The starting design is an 81-residue helical minibinder that rests its second and third helices against a DRBM domain-containing protein from Russulaceae.

Target sequence: MADDDPVRDLNNFLQGQPGNLSRLLNFASHQTGPNNQAKHTGTYTFRGVVVGTGEGTSKATAKRGAAIQALQYFRAHGIPE

Starting design: SEKEEIERQVAQVEKESKEAEKKSKDAKKAKEAYNIFQAGKKEISELFKEGPTPENLRLARILLRLIKGALEIFQEAVANQ

This is the structural model for those sequences.
Amino acid sequence: MADDDPVRDLNNFLQGQPGNLSRLLNFASHQTGPNNQAKHTGTYTFRGVVVGTGEGTSKATAKRGAAIQALQYFRAHGIPE
Amino acid sequence: SEKEEIERQVAQVEKESKEAEKKSKDAKKAKEAYNIFQAGKKEISELFKEGPTPENLRLARILLRLIKGALEIFQEAVANQ
Repeated sequence: MADDDPVRDLNNFLQGQPGNLSRLLNFASHQTGPNNQAKHTGTYTFRGVVVGTGEGTSKATAKRGAAIQALQYFRAHGIPE
Repeated sequence: SEKEEIERQVAQVEKESKEAEKKSKDAKKAKEAYNIFQAGKKEISELFKEGPTPENLRLARILLRLIKGALEIFQEAVANQ
């Protein structure tokens, strides 16, 4: 559907760059708290440099938040033109 | 050379990062900013060890913009503390 998918949007943005920059993007997450009270923290890095973080009650929510932040960061600071 | 200019700018970001760290009242934010800068510095150095090819110069300029962006965010936080 035409709803937002920031993880897809981030990958597409980087794939559209010369050299397919999405290959340098990496996601990692970790959980704190027990499974029934979990907090997930997700982090996108671009060639080792943090570009976005997110938190949520699920890994998917944390990943979406991190992707939104990474997109904003790349658009504001990272990619010339 | 373009490599030498990038290295000069990395050194300037390092100097400004250290100045901002001295003023920071938030040790967690200072550590996060330091980690982002160190990751970017390391990866730019690794790219130049692979060679200053046109692609590696382009990637290094992206990383430089990312660490400059992280410094700007940290400097704004210090100014507003």

All structures and binding effects described here come from computation, and none has been checked at the bench.

On binder helix 2, Ile36 and Ala39 touch target Val50 and Val49, while Glu43, Leu47 and Glu50 gather around target Arg47. On helix 3, Leu59, Ile62, Leu63 and Leu66 cover a largely hydrophobic surface that includes target Leu24, Phe46, Val51, Tyr73 and Phe74, and Glu55 pairs with target Arg23. Each mutant is built from and compared with the parent sequence, meaning the best design up to that point. Substitutions always refer to the binder.

The first mutant carries Ala70Leu in helix 3, where the alanine's backbone forms a hydrogen bond with target Tyr73. Predicted affinity decreases sharply. Leucine keeps that bond and adds side-chain contact with the tyrosine, but binder Ala39 loses touch with target Val49. The extra bulk may shift how the helices sit, and the parent sequence is retained.

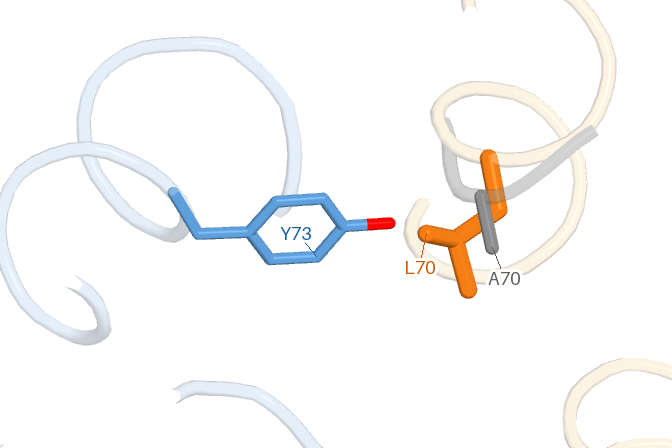
Ala70Leu beside target Tyr73, with the old side chain in gray, the new one in orange and target residues in blue. These views use one predicted model apiece and draw its polar contacts as dashes; the text counts only contacts that most of the models share.

Leu59Phe, Gly69Trp and Ile73Phe together place three aromatic residues along helix 3. In the parent, Leu59 contacts target Leu24, Gly69 grazes target Tyr73 and His77, and Ile73 leans on that same tyrosine. The combination is computed to be strongly unfavorable and is dropped. Phe59 reaches target Leu21 as well as Leu24, and Trp69 lies against Tyr73 and hydrogen-bonds to His77, but Phe73 has no lasting partner. Binder Arg58 and Arg61 gain contacts at the target's C-terminus, while Arg65, Leu66 and Ala70 lose theirs with target Gly78, Phe74 and Tyr73, respectively. This suggests a displaced helix, though no single substitution can be blamed.

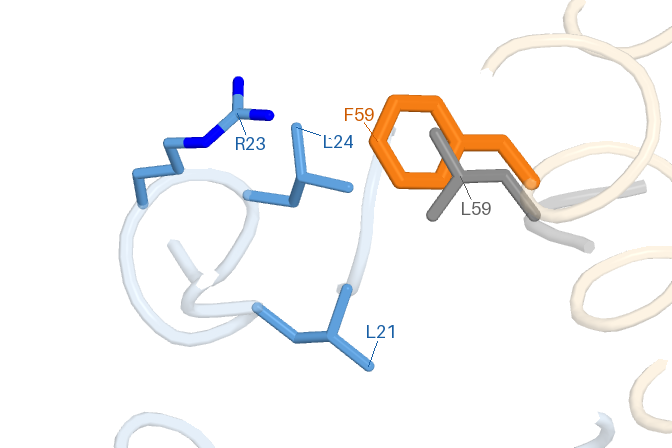
Leu59Phe with target Leu21, Arg23 and Leu24.

Arg58Tyr replaces a helix 3 residue that touches target Pro18 and Leu21 and hydrogen-bonds to the Pro18 backbone. The substitution is predicted to boost binding, and this mutant becomes the parent sequence. Tyrosine keeps only the contact with Pro18, so the gain does not come from additional interactions. A flat aromatic ring may suit the proline better than a flexible, charged chain does.

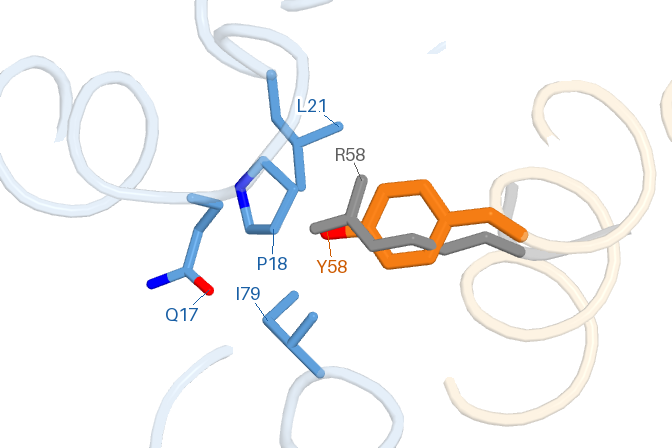
Arg58Tyr with target Gln17, Pro18, Leu21 and Ile79.

The next mutant combines Glu43Ser, Leu47Phe and Leu66Asp. Glu43 forms a salt bridge with target Arg47, Leu47 lies against the same arginine, and Leu66 sits among target Phe46, Val51, Tyr73 and Phe74. By the model, this mutant is far less likely to bind, and it is discarded. It has no reliable docked position from which to read contacts. Losing a salt bridge and burying a carboxylate in a hydrophobic patch are both plausible causes, but they are not separated here.

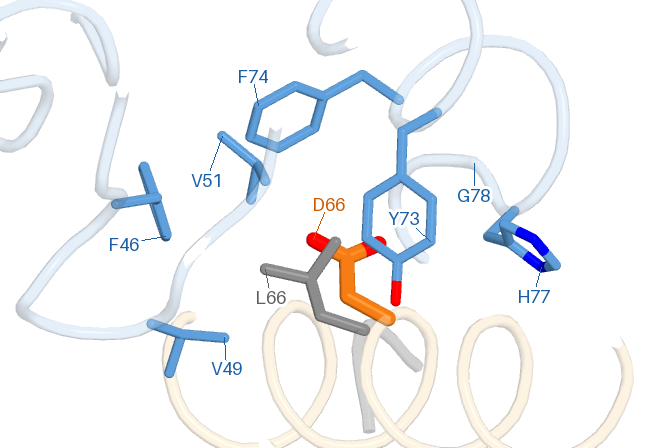
Leu66Asp, overlaid on the parent's pose, with target Phe46, Val51, Tyr73, Phe74 and their neighbors.

Ala39Val, Pro52Val and Arg65Asn are introduced together. Ala39 touches target Val49, Pro52 lies in a binder loop with no regular target contact, and Arg65 rests against target Gly78 and Pro80. Predicted affinity increases, and all three substitutions pass into the parent sequence. Val39 touches target Gly48 as well as Val49, and Asn65 stays near Gly78 while hydrogen-bonding to the backbone of target His77. Binder Leu66 also gains contact with Val49, whereas Val52 remains off the interface. A closer fit at position 39 and the new hydrogen bond may each help, but the credit belongs to the set.

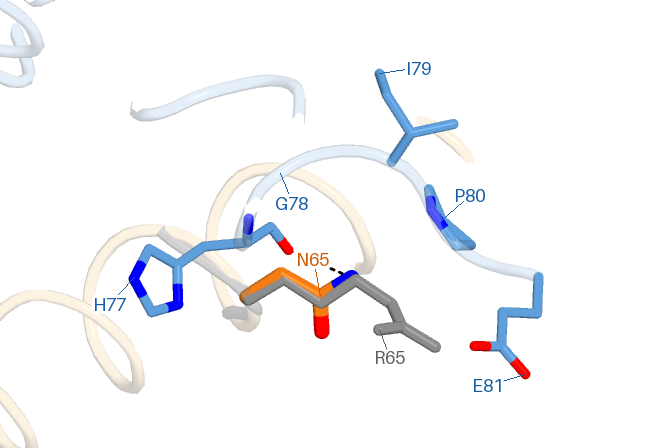
Arg65Asn with the target segment from His77 to Glu81.

Leu47Gly removes the helix 2 side chain that lies along target Arg47. This is predicted to diminish binding severely, so the leucine stays. The model cannot place the mutant on the target with any certainty. Leucine probably supports the aliphatic stem of the arginine, and glycine both removes that support and tends to destabilize a helix.

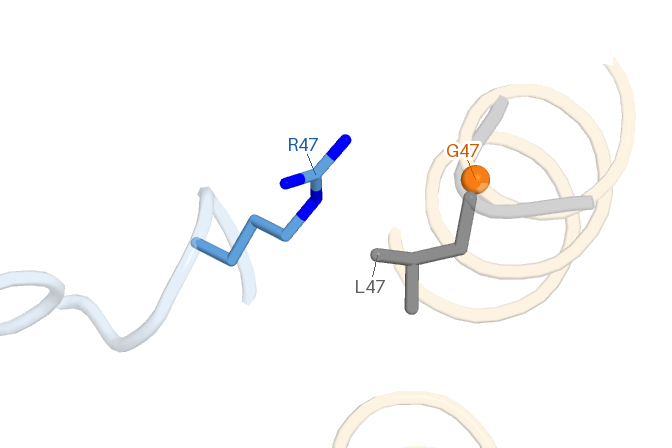
Leu47Gly, overlaid on the parent's pose, beside target Arg47.

Another mutant joins Glu43Ser with Tyr58His and Leu63Phe. In the parent, Glu43 pairs with target Arg47, Tyr58 now touches target Pro18 and Pro80, and Leu63 contacts target Phe46 and Arg47. The set is computed to be highly unfavorable and is not kept. No dependable complex emerges. Serine again removes a charge partner of Arg47, but a smaller, more polar ring at position 58 or crowding at position 63 could also contribute.

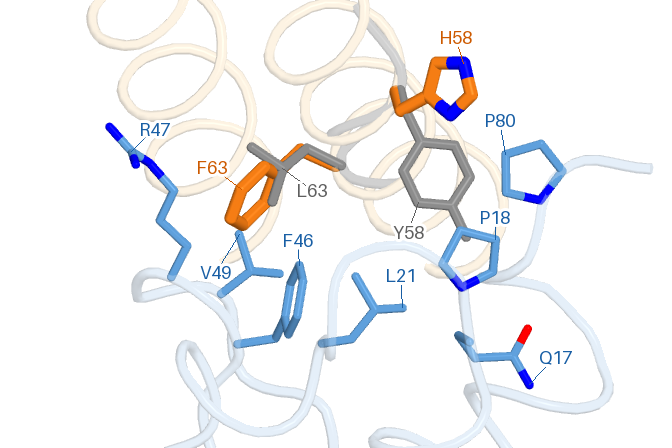
Tyr58His and Leu63Phe, overlaid on the parent's pose, with target residues including Pro18, Phe46, Arg47 and Pro80.

Glu43Asp, Glu46Ile and Glu50Phe alter three acidic residues of helix 2. Glu43 and Glu50 both form salt bridges with target Arg47, which Glu46 only brushes. Predicted affinity decreases steeply, leaving the parent unchanged. The binding mode becomes uncertain. Aspartate keeps its charge on a shorter arm and the other two residues lose theirs, so the arginine is probably left poorly paired, although the individual effects are unknown.

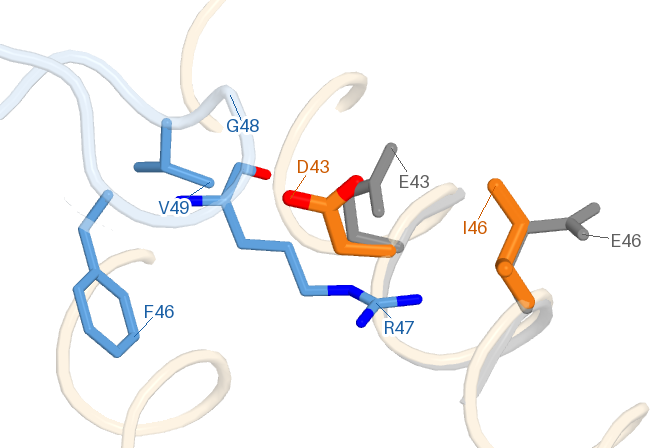
Glu43Asp and Glu46Ile, overlaid on the parent's pose, with target Phe46, Arg47, Gly48 and Val49.

Glu55Leu changes the helix 3 residue that forms a salt bridge with target Arg23. The mutant is much less likely to bind, by the model, and is set aside. It finds no well-defined position on the target. Leucine favors helices but cannot balance a positive charge, which suggests that this ion pair is an important anchor.

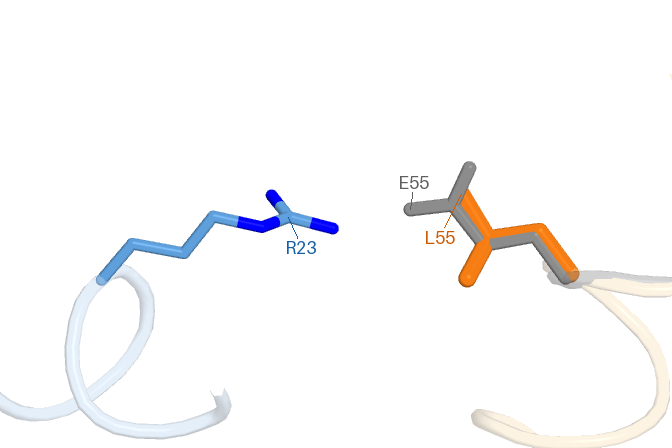
Glu55Leu, overlaid on the parent's pose, beside target Arg23.

Ile62Trp enlarges a helix 3 side chain that contacts target Leu21, Phe46 and Pro80. Predicted affinity is essentially unchanged, and the parent keeps isoleucine. Tryptophan retains Leu21 and Pro80 and reaches target Phe13, Gln17, Phe74, Gly78 and Ile79, but gives up Phe46. Binder Tyr58 gains a hydrogen bond to the target Pro18 backbone, Asn65 moves its bond from target His77 to Ile79, and Leu66 loses target Gly78. The site appears to accommodate a large ring, with gains and losses that roughly cancel.

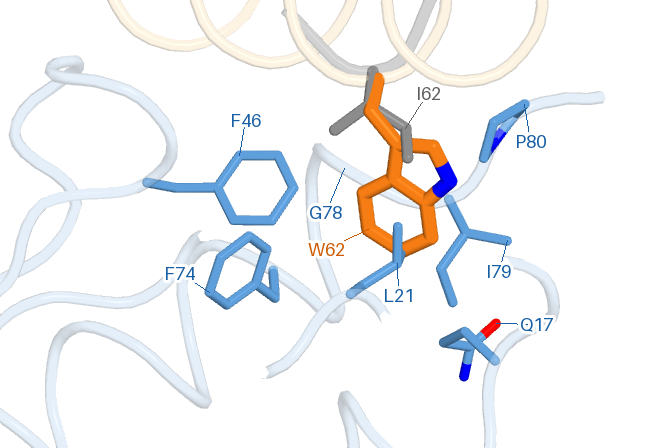
Ile62Trp with target residues including Gln17, Leu21, Phe46, Phe74 and Pro80.

Ile36Arg affects a helix 2 residue that, in the current parent, only skims target Val49 and Val50. The substitution is computed to be about neutral and is not adopted. Arginine lies against Val50 and hydrogen-bonds to its backbone and to target Tyr73, while binder Leu66 loses contact with Val49. Hydrogen bonds at the rim of an interface compete with water, which may explain why they add so little.

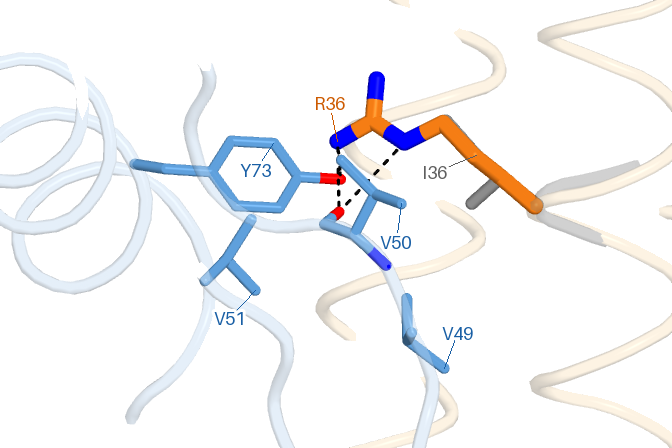
Ile36Arg with target Val49, Val50, Val51 and Tyr73.

Leu66Asn targets a helix 3 residue surrounded by target Phe46, Val49, Val51, Tyr73, Phe74 and Gly78, with its own backbone hydrogen-bonded to Tyr73. The change is predicted to diminish binding greatly and is rejected. The model no longer settles on a bound arrangement. Asparagine is close to leucine in size, so the likely problem is a polar amide buried among nonpolar groups.

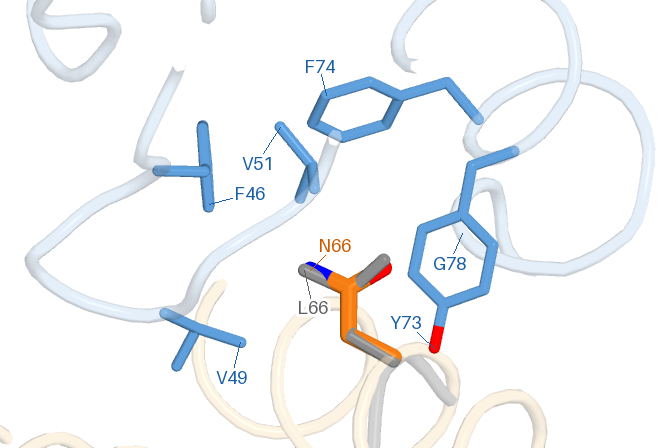
Leu66Asn, overlaid on the parent's pose, with target Phe46, Val49, Val51, Tyr73, Phe74 and Gly78.

Gly69Arg adds a long side chain where helix 3 passes lightly over target Tyr73 and His77. Predicted affinity decreases, and glycine is retained. Arginine contacts Tyr73, but binder Ala70 loses its backbone hydrogen bond to that residue and Leu66 loses target Gly78. The same hydrogen bond disappears in the mutant containing Gly69Trp, so glycine may be what lets the helix approach closely.

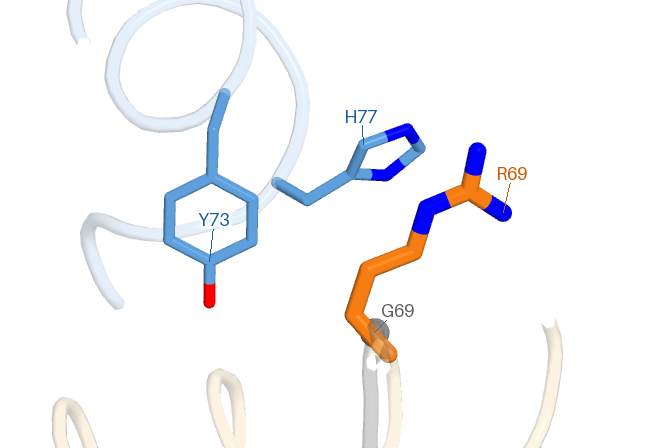
Gly69Arg with target Tyr73 and His77.

Val39Tyr puts an aromatic ring in place of the helix 2 valine that touches target Gly48 and Val49. This mutant is less likely to bind, by the model, and valine stays. Tyrosine keeps Gly48 but loses Val49. The ring is probably too large to nestle against the target strand as valine does.

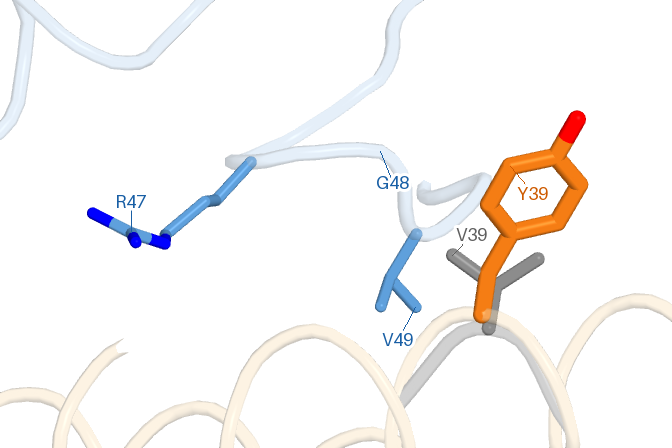
Val39Tyr with target Arg47, Gly48 and Val49.

Arg8Lys exchanges one basic residue for another in helix 1, at a position with no persistent target contact. Predicted affinity holds about level, and the parent stands. Lysine also stays clear of the target, consistent with a conservative change away from the interface.

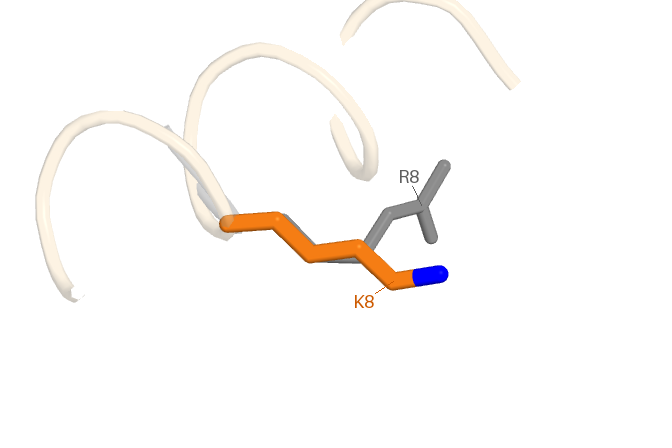
Arg8Lys, with no target residue close enough to be drawn.

Glu21Ile, also in helix 1, replaces an acidic residue that does not engage the target. The substitution is computed to be neither favorable nor unfavorable to any notable degree and is not carried forward. Isoleucine finds no target partner either, which probably explains why the lost charge matters little.

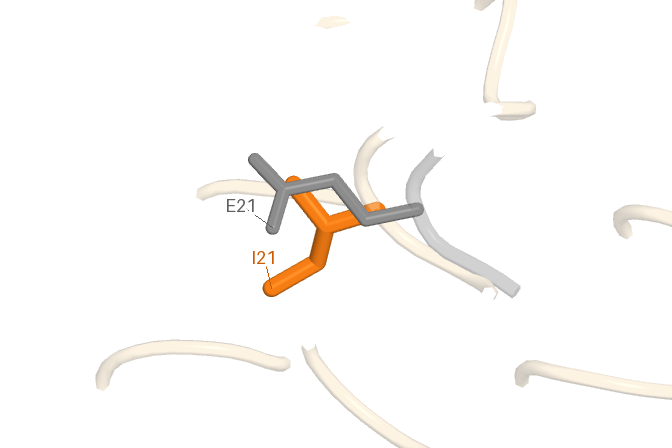
Glu21Ile, with no target residue near enough to be shown.

Glu50Leu changes one of the helix 2 glutamates that form salt bridges with target Arg47. It is predicted to diminish binding markedly, and the glutamate is kept. No trustworthy bound structure results. Because Glu43 is still present, a single acidic partner seems insufficient for this arginine, in keeping with the mutant that contains Glu50Phe.

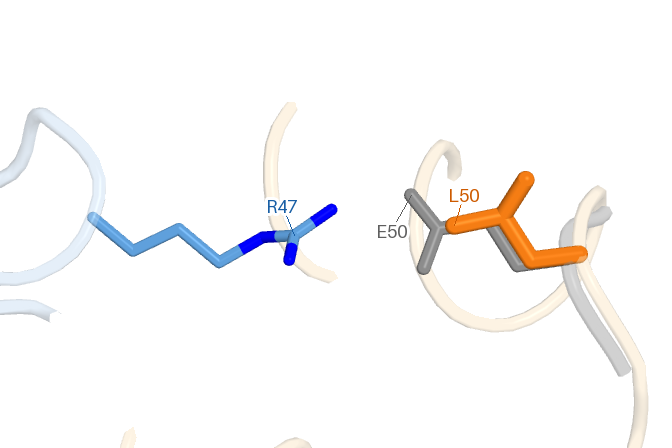
Glu50Leu, overlaid on the parent's pose, beside target Arg47.

Leu66Thr revisits the leucine enclosed by target Phe46, Val49, Val51, Tyr73, Phe74 and Gly78. Predicted affinity decreases drastically, so the parent remains. The placement of the mutant is again unresolved. Threonine is shorter, carries a hydroxyl and is less suited to a helix. Together with the asparagine and aspartate mutants, it points to a need for a full-sized hydrophobic side chain here.

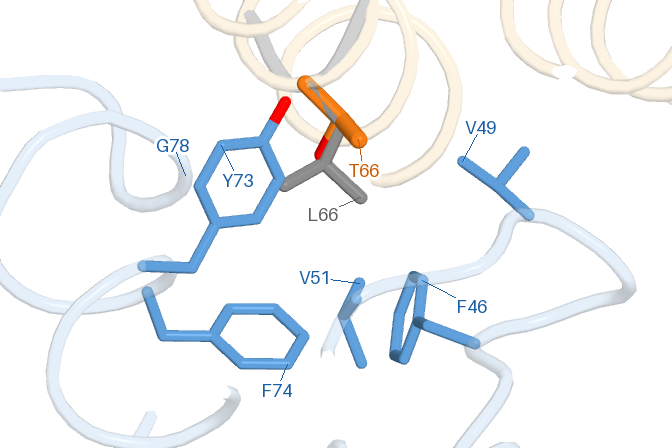
Leu66Thr, overlaid on the parent's pose, with target Phe46, Val49, Val51, Tyr73, Phe74 and Gly78.

The best design overall carries Ala39Val, Pro52Val, Arg58Tyr and Arg65Asn. Its predicted affinity is far higher than that of the starting design, and its interface is modelled with confidence.

Final design: SEKEEIERQVAQVEKESKEAEKKSKDAKKAKEAYNIFQVGKKEISELFKEGVTPENLYLARILLNLIKGALEIFQEAVANQ

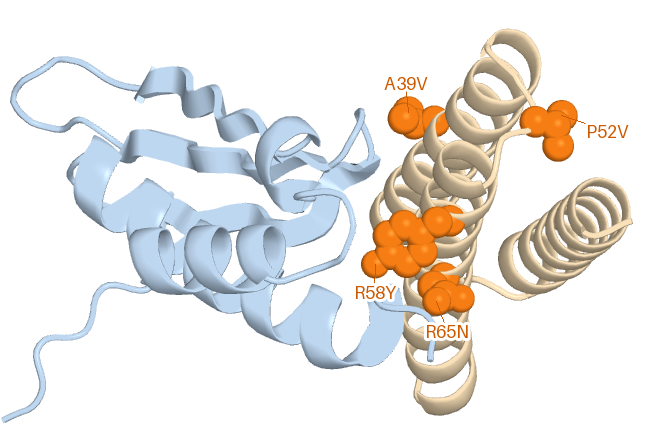
The final complex, with the target in pale blue, the binder in pale orange and side chains that differ from the start as orange spheres.

For this target, the predictions favor a hydrophobic center held by charged anchors. Binder Leu66 fills the patch around target Phe46, Val51, Tyr73 and Phe74, with Leu59, Ile62 and Leu63 extending the nonpolar face. Target Arg47 is best met by glutamates at binder positions 43 and 50 and a leucine at 47, although position 43 is changed only in combinations. Target Arg23 calls for the glutamate at 55. At the edges, the model prefers tyrosine to arginine at 58, against target Pro18, and favors a set that includes a compact valine at 39 and an asparagine at 65 bonded to the target backbone.

The predictions argue against polar residues at binder position 66, hydrophobic replacements for Glu50 or Glu55, glycine at 47 and a large ring at 39. Positions 69 and 70, beside target Tyr73, are best kept small. Positions 36 and 62 accept the larger side chains tried, and 8 and 21 tolerate change, but none of these offers a computed gain. Added contacts alone do not raise predicted affinity, particularly when they come at the expense of existing ones.